Side-chain edits in a minibinder against a Bacteroides DUF3127 protein

A tryptophan on a strand of the target, a DUF3127 domain-containing protein from Bacteroides, offers a binder both a broad ring to lean on and a hydrogen-bond donor. The site also includes other aromatic residues, several lysines and a hydrophobic helix, and the starting design is a helical minibinder of 89 residues. All structures and binding effects described here are computed, and none has been measured.

Target sequence: MIYWIFHILIRQPHPKKNLFKYITMKCETEGKILVELPATSGISKNGKEWEKREFVIETNERYHSKMRFAMYSFDGPIENPPRIGDTVKVAFTVEAREYKNNWYNEVKAHRIELVTSK

Starting binder sequence: MSDKDFEKVRNYFMEFLLSVEKAKSDTEVRTAKVDLMEDVKENVPGASNEEKADAILYLFDVVKNAGANELVDKIGEHEFRSMIRAFFQ

Co-folded model of the target and the binder:
């Protein structure tokens, strides 16, 4: 049932530059890595390894809240992944998704930095 | 981005939709997303990373606005947008 979409896509003119601002929730936190969850990976058709890793961070905020987040690499495994016990600063986005009548938050990191105590 | 370059992105995007339709697991869908991004990066060298990402996301918005809800759900809109942004940053 995909051909009706192709008819729509084929008729799309090249959009002139305008207005495609992707505004997402931009968030940042700092904390200690408590858990590394199982990684997933695959090989693209061009032979490049992609990798997804997930971690749980305990924030250094008043209540020591925990946050599960994901990160990606698209050309080989993630370079310099954080290790359990590392203190890191994480830049991430949050969006909820519905699945089987339940709502789940998805947290995706796009930058992670080891915090050094120099 | 040239009109010819946009046509290339559209063709790769349509190929991606076929791959998603045939995918049997989240890993296969995720791999199809990576395949799309690699195709556009490798074969549209005259466009900036921002232009490439914008073109892909525009075409995704066309699919979403056309009401292809099952396909959009299978792709996973948030993951797709996040992966595009991470890849073309």
């Amino acid at each position: 049932m995909i051909y009706w979409i192709f008819h729509i896509l084929i008729r799309q003119p090249h959009p002139k530059k305008n207005l495609f601002k992707y505004i997402t929730m931009k968030c940042e936190t700092e904390g200690k890595i408590l858990v590394e969850l199982p990684a997933t990976s695959g090989i693209s058709k061009n032979g490049k390894e992609w990798e997804k890793r997930e971690f749980v961070i305990e924030t250094n905020e008043r209540y020591h809240s925990k946050m599960r987040f994901a990160m990606y690499s698209f050309d080989g495994p993630i370079e310099n992944p954080p290790r359990i016990g590392d203190t890191v600063k994480v830049a991430f986005t949050v969006e909820a998704r519905e699945y089987k009548n339940n709502w789940y938050n998805e947290v995706k990191a796009h930058r992670i930095e080891l915090v050094t105590s120099k | 981005m040239s009109d010819k370059d946009f046509e290339k992105v559209r063709n790769y995007f349509m190929e991606f939709l076929l791959s998603v339709e045939k995918a049997k697991s989240d890993t296969e869908v995720r791999t199809a997303k990576v395949d799309l991004m690699e195709d556009v990066k490798e074969n549209v060298p005259g466009a900036s990373n921002e232009e490439k990402a914008d073109a892909i996301l525009y075409l995704f918005d066309v699919v979403k606005n056309a009401g292809a809800n099952e396909l959009v759900d299978k792709i996973g809109e948030h993951e797709f947008r996040s992966m595009i942004r991470a890849f073309f940053q």

1. What does T31L do in the binder's second helix? The mutant is inferior by the score, and the starting design remains the running best. Binder Thr31 hydrogen-bonds to target Trp50, whereas with leucine the complex cannot be modelled reliably. Leucine is larger and has no hydroxyl, so either crowding or the missing bond could be responsible.

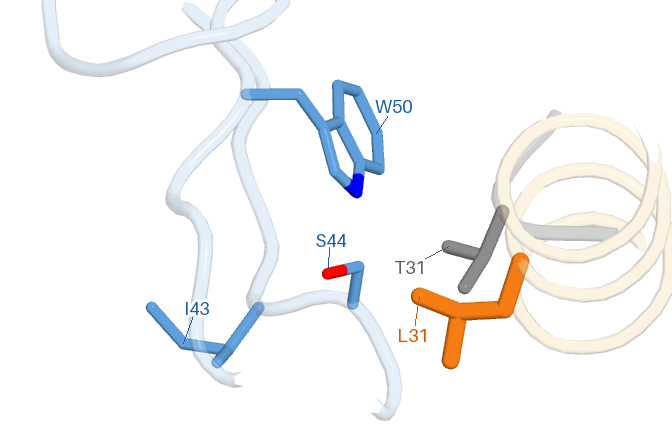
T31L is shown with the old side chain in gray, the new one in orange, and target Ile43, Ser44 and Trp50 in blue. Each close-up shows one of several predicted models, with close polar atoms joined by dashes; the text counts only contacts that most of the models share.

2. How does D35Q fare, a turn along the same helix? Its predicted effect is negative, and it is dropped. Binder Asp35 rests against target Lys45 and hydrogen-bonds to its backbone, but the mutant finds no dependable placement. A short, acidic side chain may suit this lysine-bearing loop better than a longer, neutral one.

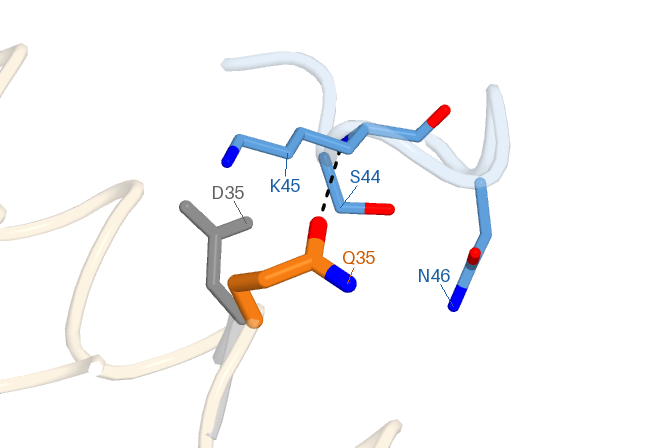
D35Q is shown with target Ser44, Lys45 and Asn46.

3. What follows from R85E, a charge reversal in the fifth helix? This mutant is superior by the score and becomes the running best. Binder Arg85 only grazes target Tyr22 and Thr24, and the glutamate makes no lasting contact, so direct contacts do not explain the gain. A negative charge may simply agree better with the target's basic residues.

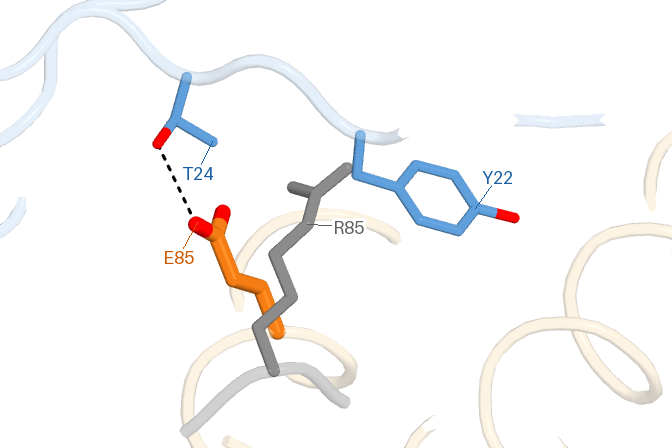
R85E is shown with target Tyr22 and Thr24.

4. What happens when L17A, L71P and E85P come together? The predicted effect is neutral, and none is kept. Binder Ala17 only brushes target Phe6, where leucine sat firmly, while binder Pro71 settles against target Ile5 and binder Pro85 skims target Lys108. Prolines usually strain helices, so gains and losses may be cancelling.

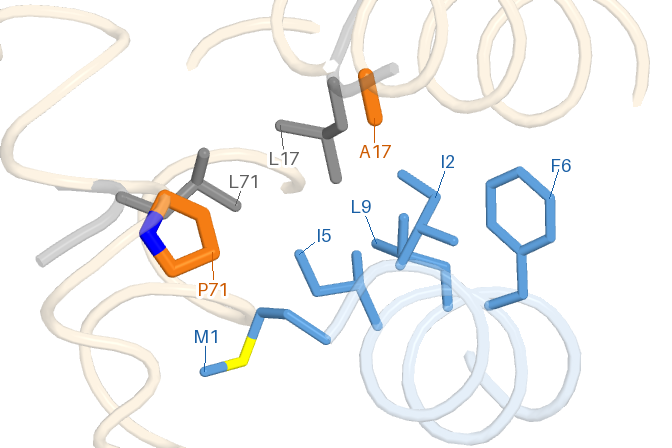
L17A and L71P are shown with target Ile2, Ile5, Phe6 and Leu9.

5. How does L71Y alone compare, in the fourth helix? The predicted effect is positive, and the edit is carried forward. Binder Leu71 hardly reaches target Ile2 and Ile5, whereas tyrosine lies against both. Its longer, flat side chain probably covers more of the target's hydrophobic helix.

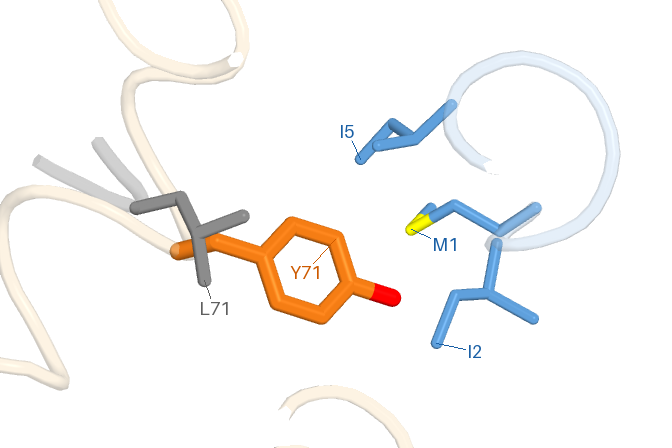
L71Y is shown with target Met1, Ile2 and Ile5.

6. What do K33M, F60Y and D73E do, in the second, third and fourth helices? The mutant is far superior by the score, and all three join the running best. None of the new side chains touches the target consistently, and binder Asp73 had only grazed target Tyr99 and Lys100. Elsewhere, binder Glu79 gains a hydrogen bond to target Tyr72, while binder Ser82 loses one to target Glu106. These shifts do not explain so large a gain, and no single edit can take the credit.

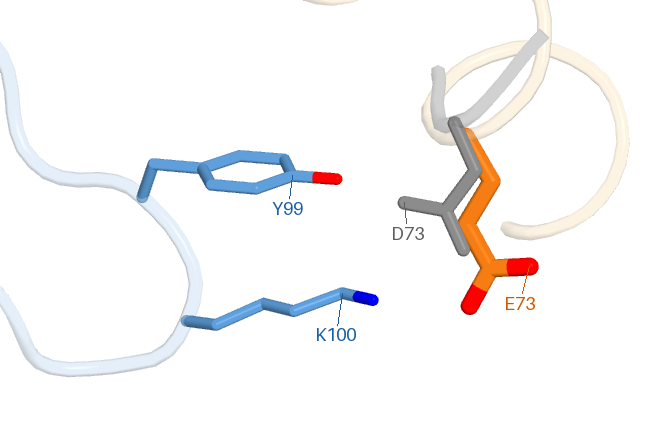
D73E is shown with target Tyr99 and Lys100.

7. What comes of H78F in the fifth helix? The score is essentially unchanged, so histidine stays. Binder His78 lies against target Arg97, Tyr99 and Glu106, and phenylalanine retains the arginine and glutamate contacts. Either ring seems able to fill this space.

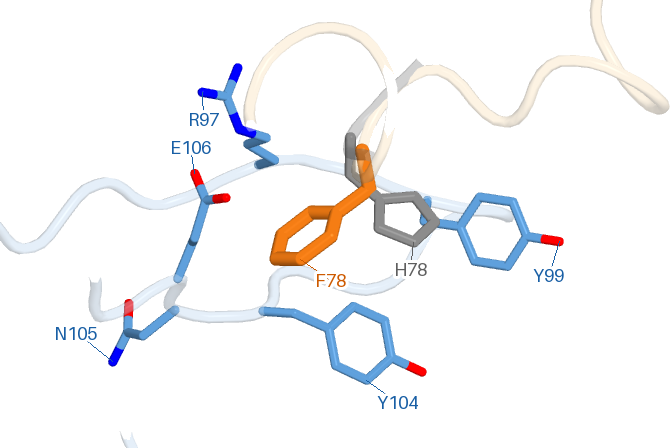
H78F is shown with target Arg97, Tyr99 and Glu106.

8. How does the pair V34Y and E85R fare? The predicted effect is strongly negative, and both are discarded. In the running best, binder Val34 nestles against target Trp50 and Phe74, and binder Glu85 now forms salt bridges with target Arg97 and Lys108. The mutant yields no reliable structure of the complex. Tyrosine may overfill the valine's space, and arginine undoes an earlier gain, but their shares of the loss cannot be separated.

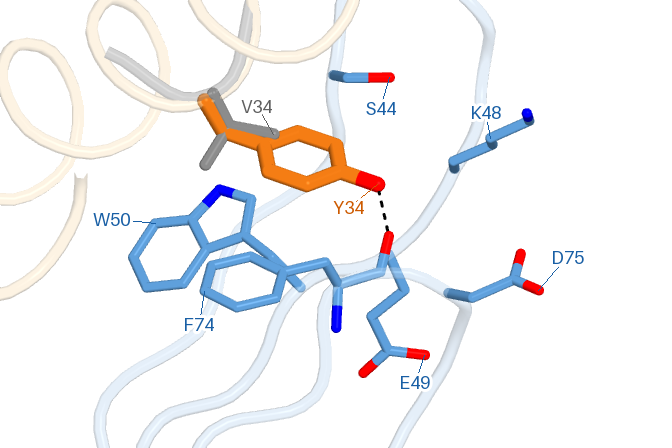
V34Y is shown with target Ser44, Lys48, Trp50 and Phe74.

9. What does R30V do in the second helix? It is inferior by the score, and arginine stays. Binder Arg30 leans on target Trp50 close to the like charge of target Lys52. Valine removes that apparent repulsion and still touches the tryptophan, so the loss has no obvious local cause. The long arginine may cover the ring better, or losses elsewhere may matter, including the contact of binder Tyr71 with target Ile5.

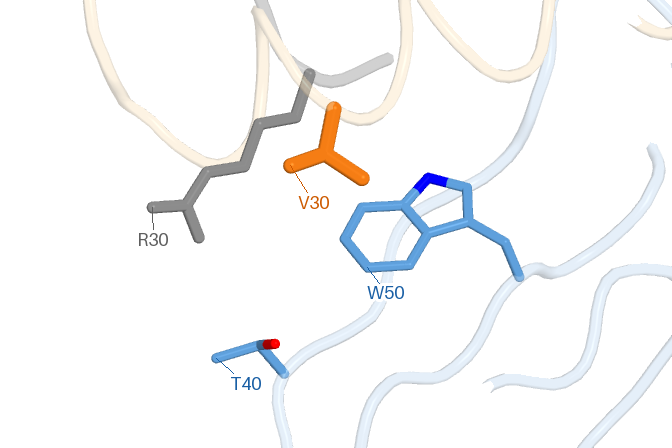
R30V is shown with target Thr40 and Trp50.

10. What results from D35E with F87V? The mutant is far inferior by the score and is set aside. Binder Glu35 keeps the hydrogen bond to the backbone of target Lys45, and binder Val87, in the fifth helix, still meets target Phe74, so the contacts leave the drop unexplained. The longer acid may fit the loop awkwardly, or valine may cover the target ring less well than phenylalanine.

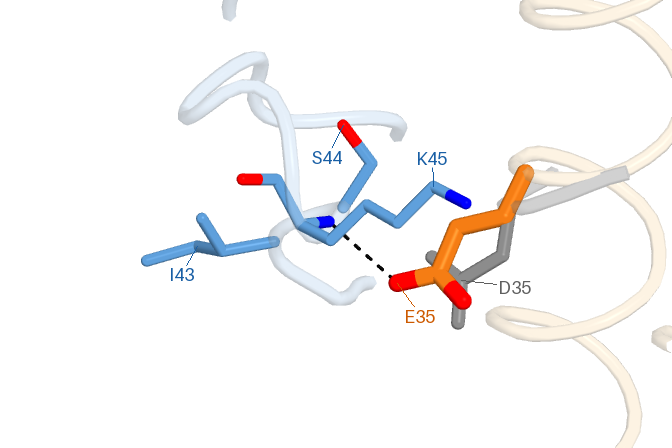
D35E is shown with target Ile43, Ser44 and Lys45.

11. How do V62L and A86I compare, in the third and fifth helices? Their joint predicted effect is negative, and neither is kept. Binder residue 62 still meets target Leu9 and Gln12, and binder residue 86 still meets target Tyr72 and Phe74. However, binder Tyr58 and Ser82 lose their respective hydrogen bonds to target Gln12 and Tyr72, suggesting that the added bulk displaces neighbours.

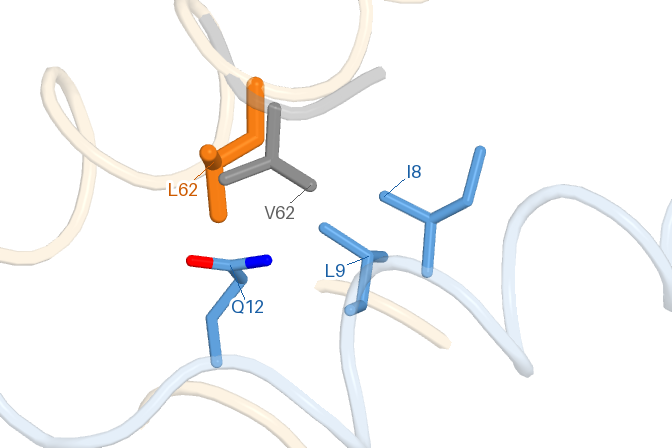
V62L is shown with target Ile8, Leu9 and Gln12.

12. What happens with F6N, D39S and A66F, spread over the first three helices? The mutant is about level by the score, so the running best stands. Binder Asn6 keeps target His14 but loses Pro15, and binder Ser39 hydrogen-bonds to target Lys45 in place of a salt bridge. Binder Phe66 meets target Ile8, where alanine met Trp4. The new contacts may offset the lost ones.

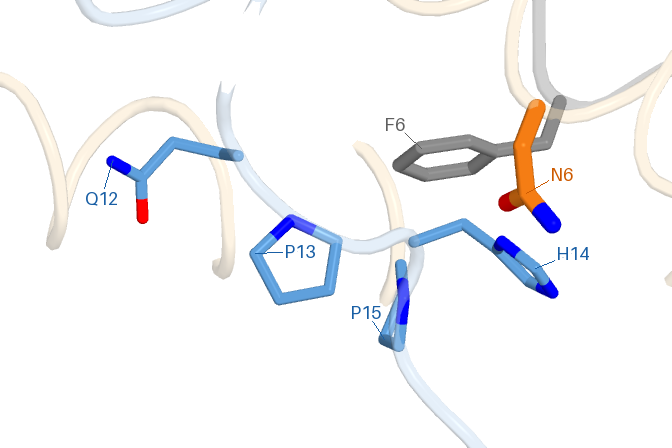
F6N is shown with target Gln12, Pro13, His14 and Pro15.

13. What does R81W bring to the fifth helix? Its predicted effect is negligible, and it is not adopted. Binder Arg81 lies against target Arg97 despite their like charges, while tryptophan rests on target Glu95 and Arg97. The acidic target Glu95 may already temper the repulsion, leaving little to gain.

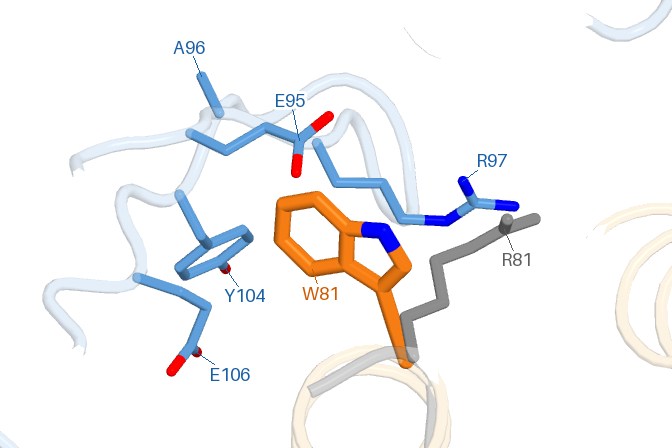
R81W is shown with target Glu95, Arg97 and Glu106.

14. How do D35T, A86S and F87Q fare together? By the score they are far inferior, and all are dropped. The original binder residues hold target Lys45, Tyr72 and Phe74, but the mutant cannot be placed on the target with confidence. Losing the acid beside the lysine could hurt, as could setting polar groups against aromatic rings.

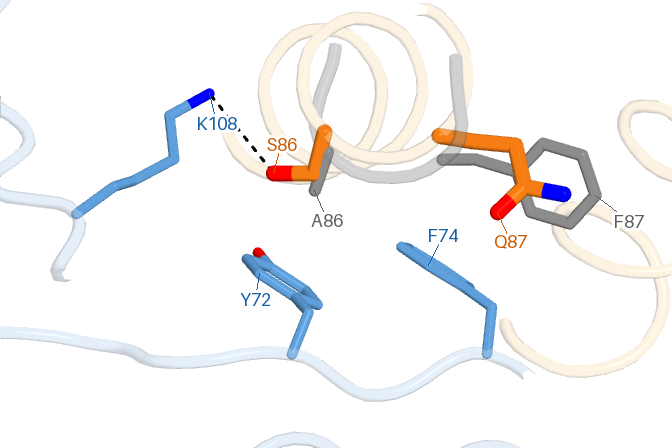
A86S and F87Q are shown with target Tyr72, Phe74 and Lys108.

15. What follows from M14W in the first helix? The predicted effect is neutral, and methionine remains. Binder Met14 touches target Phe6, Leu9 and Ile10, while tryptophan shifts to Ile2, Ile5 and Phe6. Binder Leu17 and Leu18 both lose target Phe6, so the large ring appears to redistribute the packing without improving it.

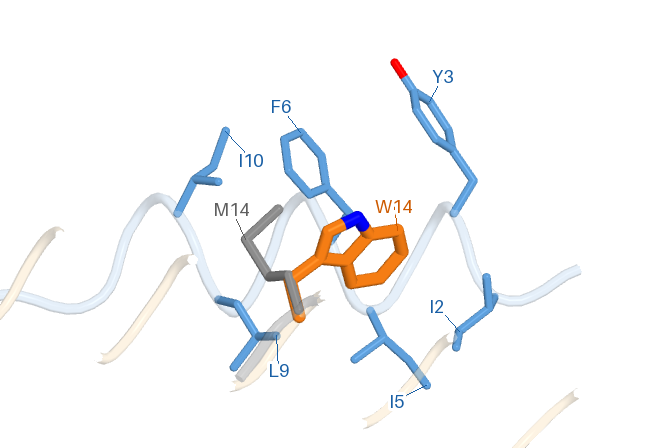
M14W is shown with target Ile2, Ile5, Phe6, Leu9 and Ile10.

16. What comes of D26E with S82W? The predicted effect is positive, and both enter the running best. Binder residue 26, in the second helix, has no stable contact before or after. In the fifth helix, binder Ser82 only hydrogen-bonds to target Tyr72, whereas tryptophan spreads across target Lys52, Ala70, Tyr72, Glu106 and Lys108. That coverage of the strands plausibly outweighs the lost salt bridge between binder Glu85 and target Arg97, although neither edit is tested alone.

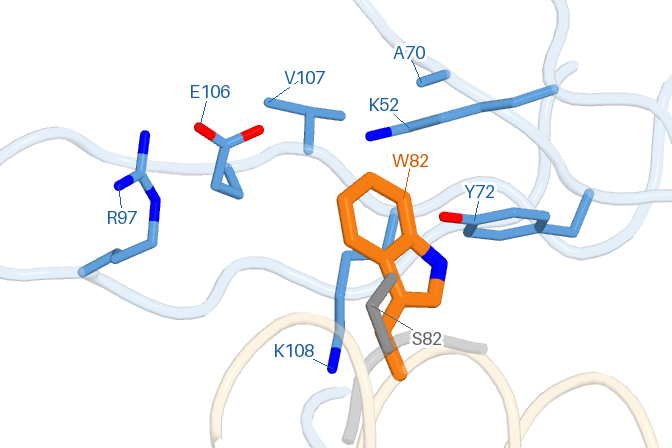
S82W is shown with target Lys52, Ala70, Tyr72, Glu106 and Lys108.

The overall best design carries D26E, K33M, F60Y, L71Y, D73E, S82W and R85E. It is far superior to the start by the score, and its interface is predicted with confidence.

Final binder sequence: MSDKDFEKVRNYFMEFLLSVEKAKSETEVRTAMVDLMEDVKENVPGASNEEKADAILYLYDVVKNAGANEYVEKIGEHEFRWMIEAFFQ

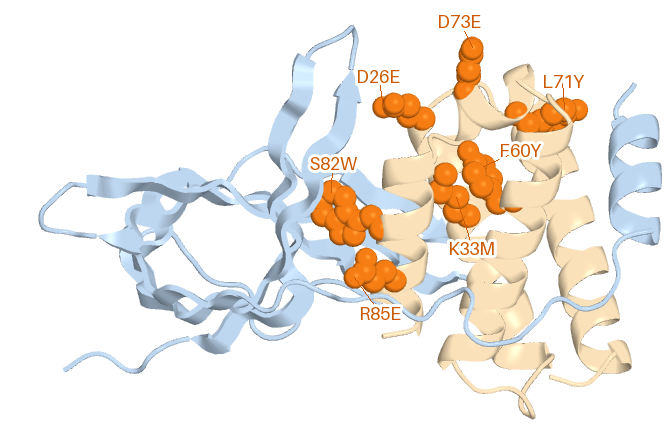
The final complex is shown with the target in pale blue, the binder in pale orange and the side chains that differ from the start as orange spheres.

Along the target's hydrophobic helix, the predictions favor nonpolar cover from binder Phe13, Met14, Leu17 and Leu18, with a tyrosine at binder position 71 reaching target Ile2 and Ile5. Around target Trp50 and Lys45, they favor the binder's original side chains: a long arginine at 30, a hydrogen-bonding threonine at 31, a short acid at 35 and probably a compact valine at 34.

Across the target's strands and Phe74, the predictions favor an acid at binder position 85, near target Lys108. Combined edits also point to a broad aromatic ring at binder position 82, a small alanine at 86 and a phenylalanine at 87. Binder Met33, Tyr60 and Glu73 are favored as a group, for reasons the contacts do not reveal. The changes to avoid are replacing binder Asp35 and, less certainly, adding bulk at binder positions 34, 62 and 86 or facing target Phe74 with polar side chains.